User: The target is an HPr family phosphocarrier protein from Gilvimarinus: MPQRTVTIVNRKGLHARSAAKLVALGKELPCKVEIHHCDKRADCTSMMALMMLAAGLGTEICVHAEGERAEDALNAVCQLIEAGFDELNEE

The starting minibinder is: SVKRLIRSFRREARNYGRREYRTILRIVLLRLKRYIERNPGFTEEQIIDALDEAQDEVMDGLDEADDQ

A model of the two together, with the target as the first chain:
Amino acid sequence: MPQRTVTIVNRKGLHARSAAKLVALGKELPCKVEIHHCDKRADCTSMMALMMLAAGLGTEICVHAEGERAEDALNAVCQLIEAGFDELNEE
Amino acid sequence: SVKRLIRSFRREARNYGRREYRTILRIVLLRLKRYIERNPGFTEEQIIDALDEAQDEVMDGLDEADDQ
Repeated sequence: MPQRTVTIVNRKGLHARSAAKLVALGKELPCKVEIHHCDKRADCTSMMALMMLAAGLGTEICVHAEGERAEDALNAVCQLIEAGFDELNEE
Repeated sequence: SVKRLIRSFRREARNYGRREYRTILRIVLLRLKRYIERNPGFTEEQIIDALDEAQDEVMDGLDEADDQ
């Protein structure tokens, strides 16, 4: 089961808009992806669960993927997170 | 209105401490979700904006409580 630890790098972290980007990505994936933080888990297609993780700037989170093309799904999700949900150029 | 509901979350959050962040956040997000479900016509963008504002209002209320 592929998994990878990544660090939140955007100022607002896993807030509503960044969570929405994860949900949109996750709905296109062929397998289940979960985000883990501090013994909490969030399906990457659940806005409420993602926001309840409360993962802010500098937080290490673990991404888990299970199922068809899980490694590709893990890579895609981790790339979005590492890009700071495309919010890194915001002042 | 939805804006009035969201502003009320700031007042409510003043009754909580920072250690209770997840508790108050869950309460207000569930209330907002229910409001949106009962009041059709919100676009996806409006829903995302409302959720973000609710989170900001909770943080502001917690910050104000801490400053006391």

Expert: All structures and binding effects here are computed, and none has been checked by experiment.

User: What does R22A+D60E do? Binder R22 touches target K40 and M52 and hydrogen-bonds to the M52 and L53 backbone; D60 has no steady contact.

Expert: The modelled interaction gets weaker, so the start remains the working design. A22 only grazes target A54. Binder R26 takes over the M52 hydrogen bond but sits near the similarly charged target K40, probably making it an imperfect substitute.

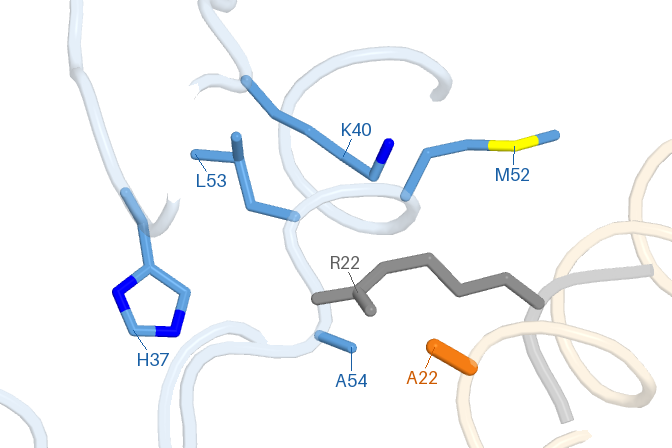
R22A near target K40, M52 and L53, with the old side chain gray, the new one orange and target residues blue. The close-ups each come from a single predicted structure, whose polar contacts are dashed; a bond that most other predictions lack is treated as absent in the text.

User: And D52L? D52 forms a salt bridge with target K12 and hydrogen-bonds to H15 and the A16 backbone.

Expert: It brings a large predicted loss. The binder can no longer be placed reliably, plausibly because leucine cannot supply the carboxylate's charge or hydrogen bonds.

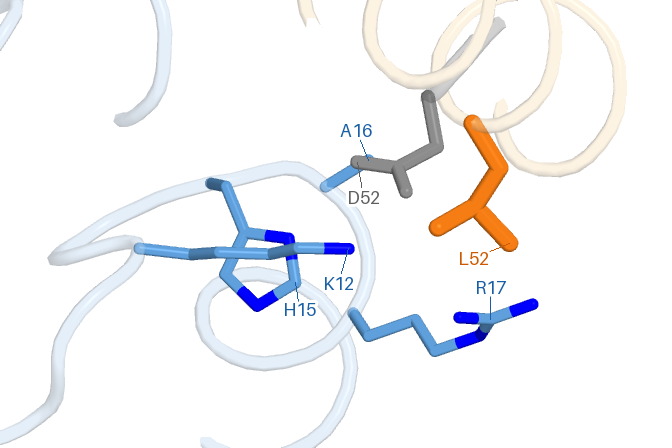
D52L beside target K12, H15, A16 and R17.

User: What about L51F+M59R? L51 rests against target M51, while M59 has no regular partner.

Expert: This variant is predicted to stabilize the complex and becomes the working design. F51 reaches target M47, M48 and M51, while R59 stays unengaged. The ring probably fills this hydrophobic methionine patch more fully, though neither replacement is tested alone.

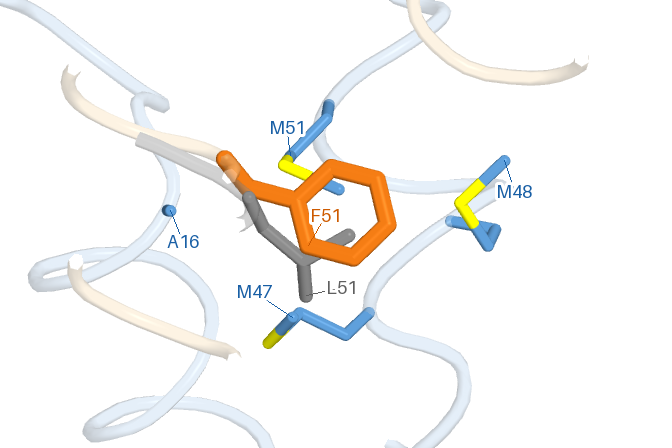
L51F with target M47, M48 and M51.

User: How does L29F+L30W fare? Both leucines touch target M52, and L29 also meets M51.

Expert: It is expected to hurt considerably. F29 adds target M48, but W30 finds no lasting contact and binder K33 loses M48. Bulky rings may fit this stretch poorly.

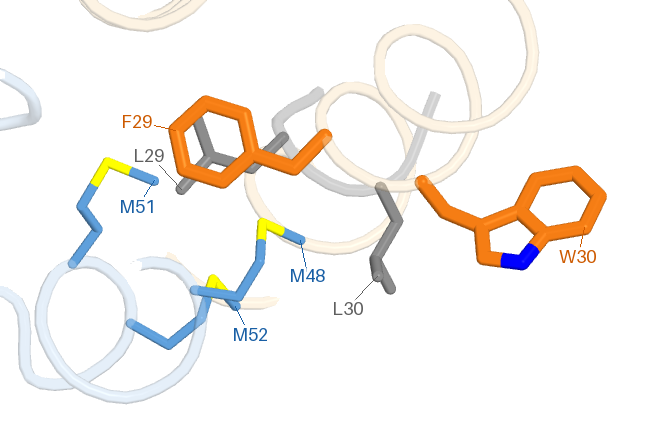
L29F+L30W with target M48, M51 and M52.

User: And L30A+I48W? L30 touches target M52, and I48 lies against target A16, R17 and A20.

Expert: The predicted loss is large. A30 loses contact, and W48 meets target A20 and M47. Binder Q55 and D56 also lose polar links to target A16 and K12. Tryptophan may crowd the site, although shortening L30 could contribute.

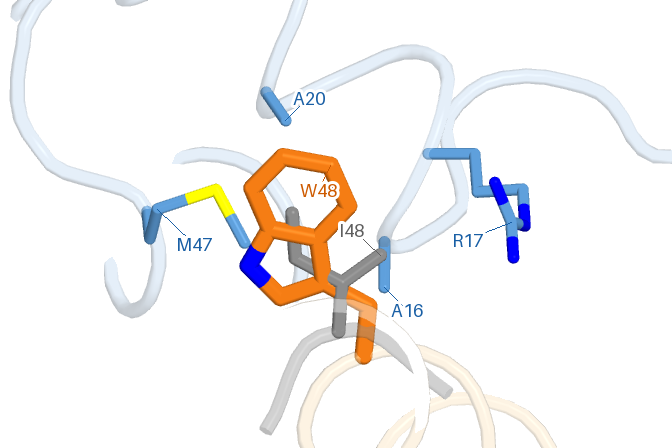
I48W among target A16, R17, A20 and M47.

User: What happens with F51A+D52T? F51 spans three target methionines; D52 now hydrogen-bonds to target H15 and the A16 and R17 backbone.

Expert: The pair is predicted to destabilize the complex. A51 keeps only target M51, and T52 just brushes A16. Reduced hydrophobic coverage and lost hydrogen bonds are both likely costs.

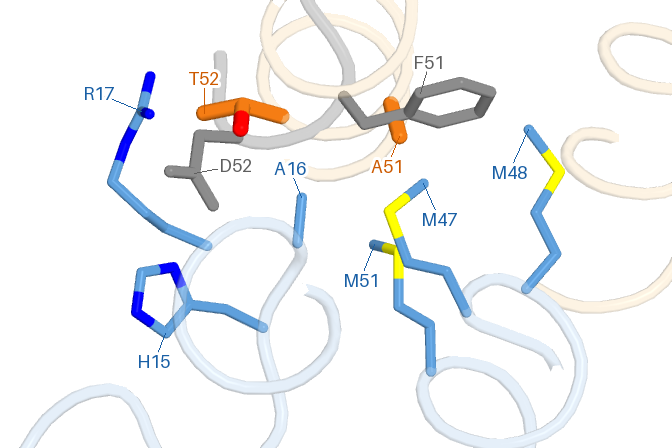
F51A+D52T with target H15, A16, R17, M47, M48 and M51.

User: What about Q55M? Q55 touches target H15 and hydrogen-bonds to the A16 backbone.

Expert: This is a predicted gain, and M55 joins the working design. It keeps target H15 and adds M51, suggesting that nonpolar packing here outweighs the lost hydrogen bond.

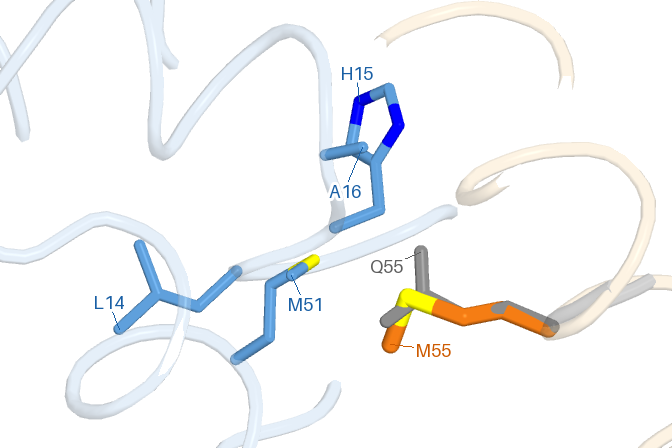
Q55M beside target H15, A16 and M51.

User: And E44R? E44 makes no steady target contact.

Expert: The modelled interaction gets much weaker. R44 has no partner either, and binder L30 merely switches from target M52 to M48. The contacts do not explain this result.

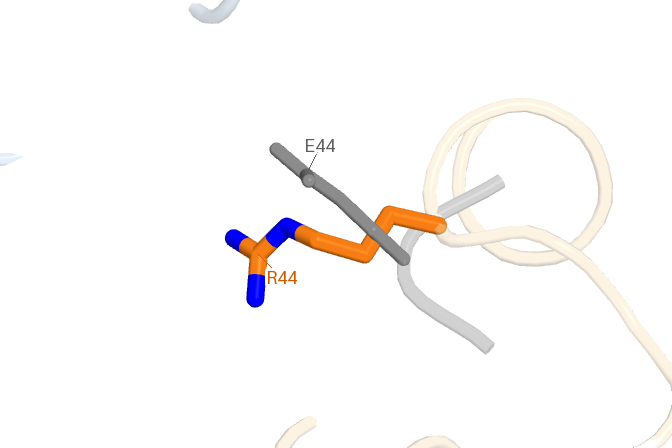
E44R, with no target residue near enough to draw.

User: What does R22A do alone? R22 currently hydrogen-bonds to target H37.

Expert: It is predicted to destabilize the complex severely. No dependable bound arrangement emerges. Arginine's partners vary between models, but its long polar side chain may help tether this edge of the interface.

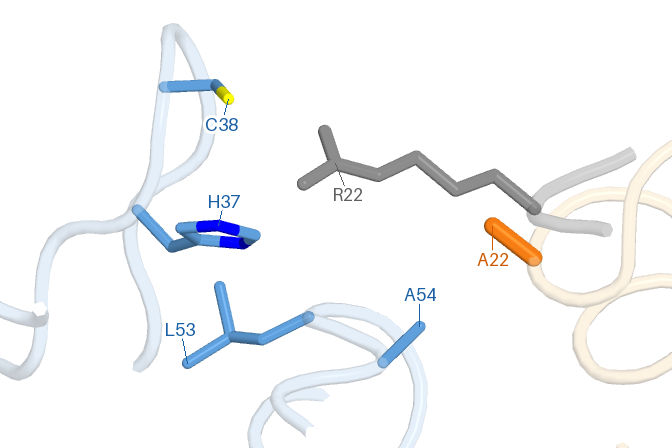
R22A near target H37, L53 and A54.

User: How about M55L+D67A? M55 touches target H15 and M51; D67 has no regular partner.

Expert: The pair is expected to help, and both replacements enter the working design. L55 keeps only target H15, A67 stays unengaged, and binder L29 gains target M48. Leucine may let the helices settle better, but the two effects cannot be separated.

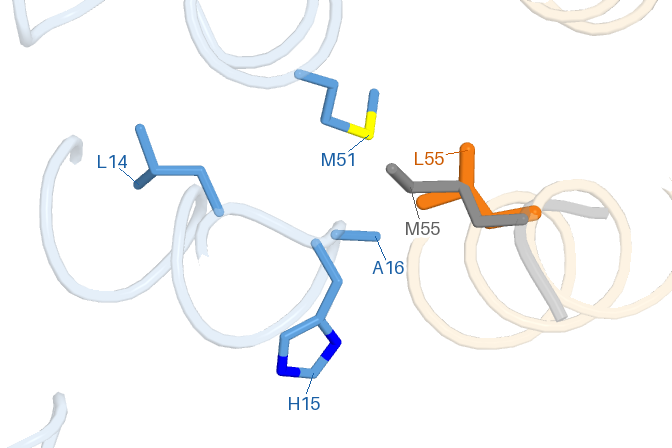
M55L beside target H15, A16 and M51.

User: And F51Y+D52Y? F51 covers the target's methionine patch, and D52 bonds to target H15, A16 and R17.

Expert: A large loss is predicted. The binder shifts: Y51 leaves the patch, Y52 lies against target A16, R17 and A20 without the old hydrogen bonds, and binder Y21, R22 and L25 lose contacts. The tyrosines probably cannot be accommodated in the original arrangement.

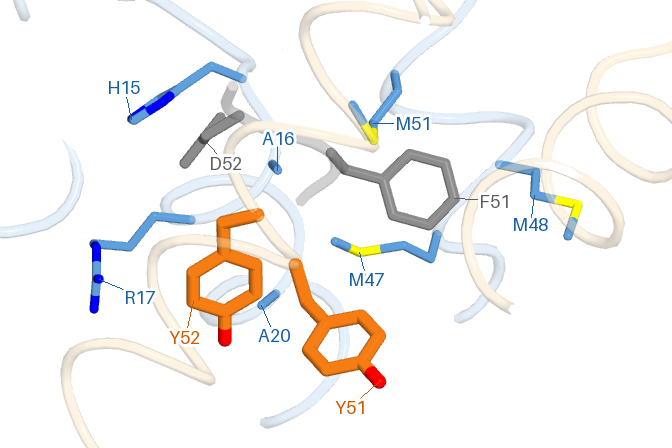
F51Y+D52Y with target H15, A16, R17, M47, M48 and M51.

User: What about R22A+K33Q? R22 now hydrogen-bonds to the target's L53 backbone, and K33 leans on target M48.

Expert: This variant greatly weakens the modelled interaction. Neither new residue holds a contact. Given its effect alone, R22A could account for the loss, leaving K33Q's share uncertain.

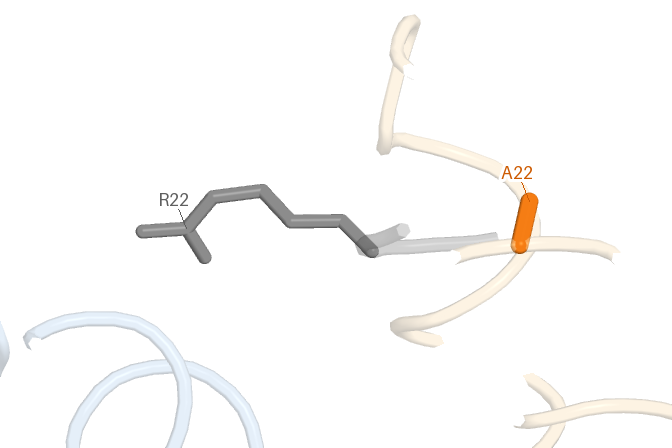
R22A, with the old binder overlaid on the new pose and no target residue near enough to draw.

User: How does L25V+L55F fare? L25 touches target A54, and L55 target H15.

Expert: It is expected to hurt. Both contacts persist and F55 adds target M51, but binder R22 loses its backbone hydrogen bond and L29 loses target M48. The altered side-chain sizes may disturb the surrounding fit.

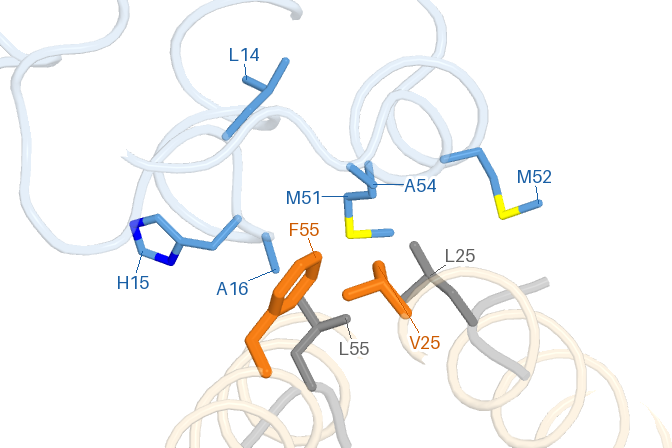
L25V+L55F with target H15, M51 and A54.

User: And I48M+D56Y? I48 sits against target A16, R17 and A20, while D56 only grazes target K12.

Expert: The predicted loss is large. The binder's placement becomes too uncertain to read contacts. Losing isoleucine's branched shape or the negative charge near target K12 might be responsible.

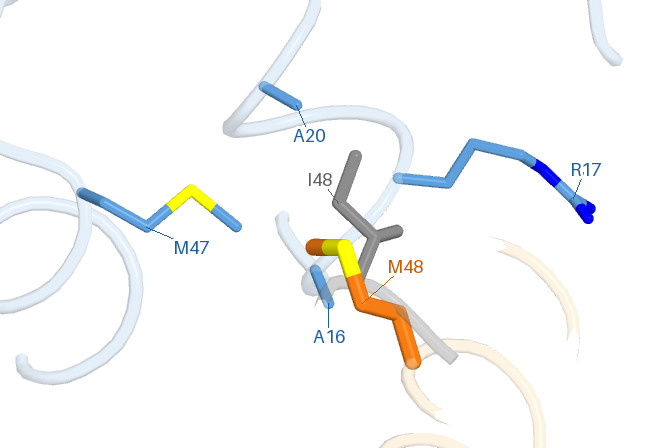
I48M among target A16, R17, A20 and M47.

User: What does L25M+L29F do? L25 meets target A54, and L29 spans target M48, M51 and M52.

Expert: The modelled interaction gets far weaker. M25 moves to target M52, F29 trades M52 for M47, and binder Y21, R22 and L30 lose contacts. Both variants containing F29 fare poorly, hinting that the ring displaces this helix, though neither isolates it.

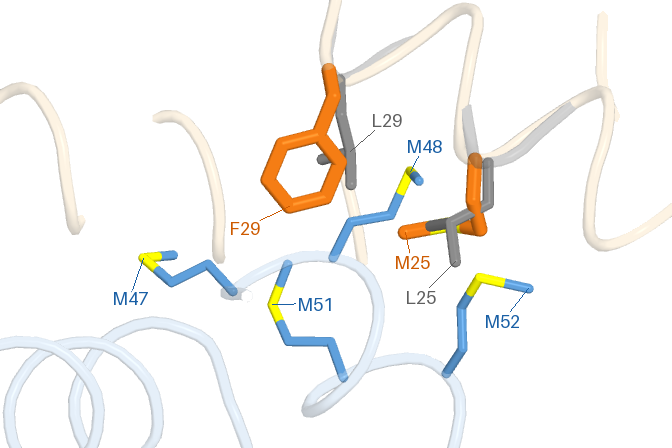
L25M+L29F near target M47, M48, M51 and M52, with the old binder overlaid on the new pose.

User: And L29W+I48L? L29 touches target M48, M51 and M52, and I48 touches target A16, R17 and A20.

Expert: It is expected to hurt substantially. L48 keeps its partners and adds target M47, but W29 meets only M47 and M48, while binder L25, L30 and K33 lose contacts. Excess bulk at binder position 29 is again a plausible cause.

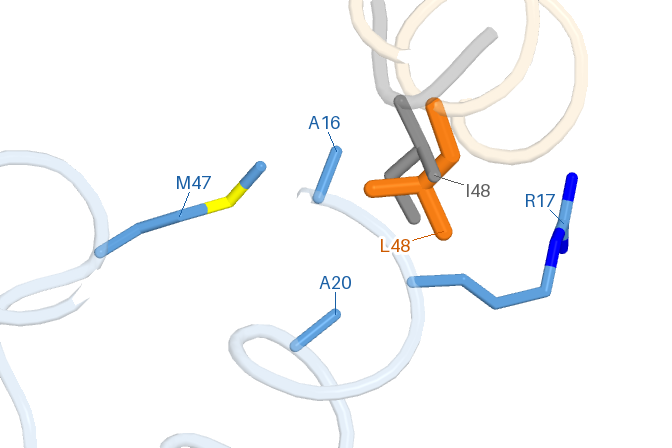
I48L among target A16, R17, A20 and M47.

User: What about N15R+L55Q? Binder N15 has no steady contact, and L55 touches target H15.

Expert: This gives a predicted loss. R15 stays unengaged and Q55 regains the target A16 backbone bond, but binder L29 and F51 each lose a methionine contact and R26 approaches target K40. Together with Q55M, this suggests that position 55 prefers a nonpolar residue.

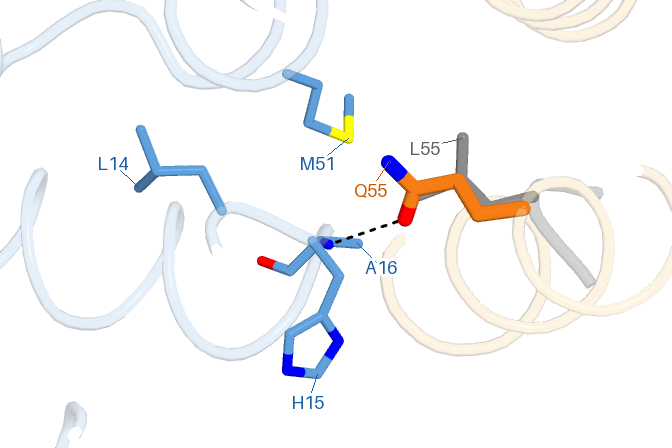
L55Q beside target H15, A16 and M51.

User: Which design comes out best?

Expert: The working design carrying L51F+Q55L+M59R+D67A, with a confidently modelled interface and a large predicted gain over the start: SVKRLIRSFRREARNYGRREYRTILRIVLLRLKRYIERNPGFTEEQIIDAFDEALDEVRDGLDEADAQ

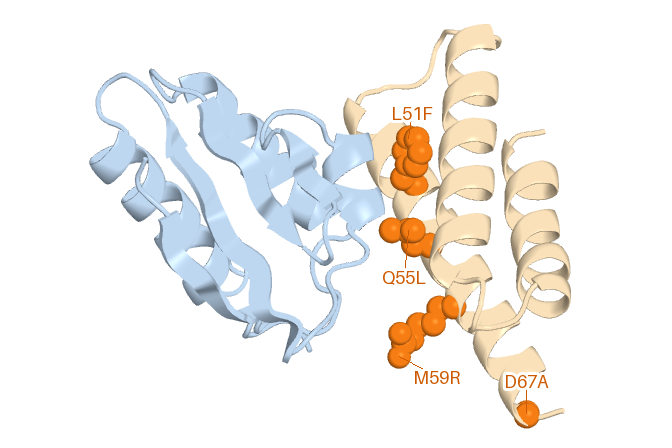
The final complex, with the target pale blue, the binder pale orange and side chains that differ from the start as orange spheres.

User: What does this target want from a binder?

Expert: The predictions favor hydrophobic coverage of target M47, M48, M51 and M52, supplied by binder F51, L29 and L30, with K33 alongside. They also favor a nonaromatic hydrophobic residue such as leucine at binder position 55, against target H15, and I48 against target A16, R17 and A20.

Polar contacts frame this core. Binder D52 hydrogen-bonds to target H15 and the A16 and R17 backbone, while binder E45 and D49 form salt bridges with R17. Binder R22 reaches the target's L53 backbone, and Y21 and L25 cover target A54.

Single replacements argue against D52L, R22A and the charge reversal E44R. Paired replacements suggest, less certainly, avoiding aromatic residues at binder positions 29, 30, 48, 52, 55 and 56, and alanine or tyrosine at 51. In these models, an added contact seldom pays when the surrounding ones are disturbed.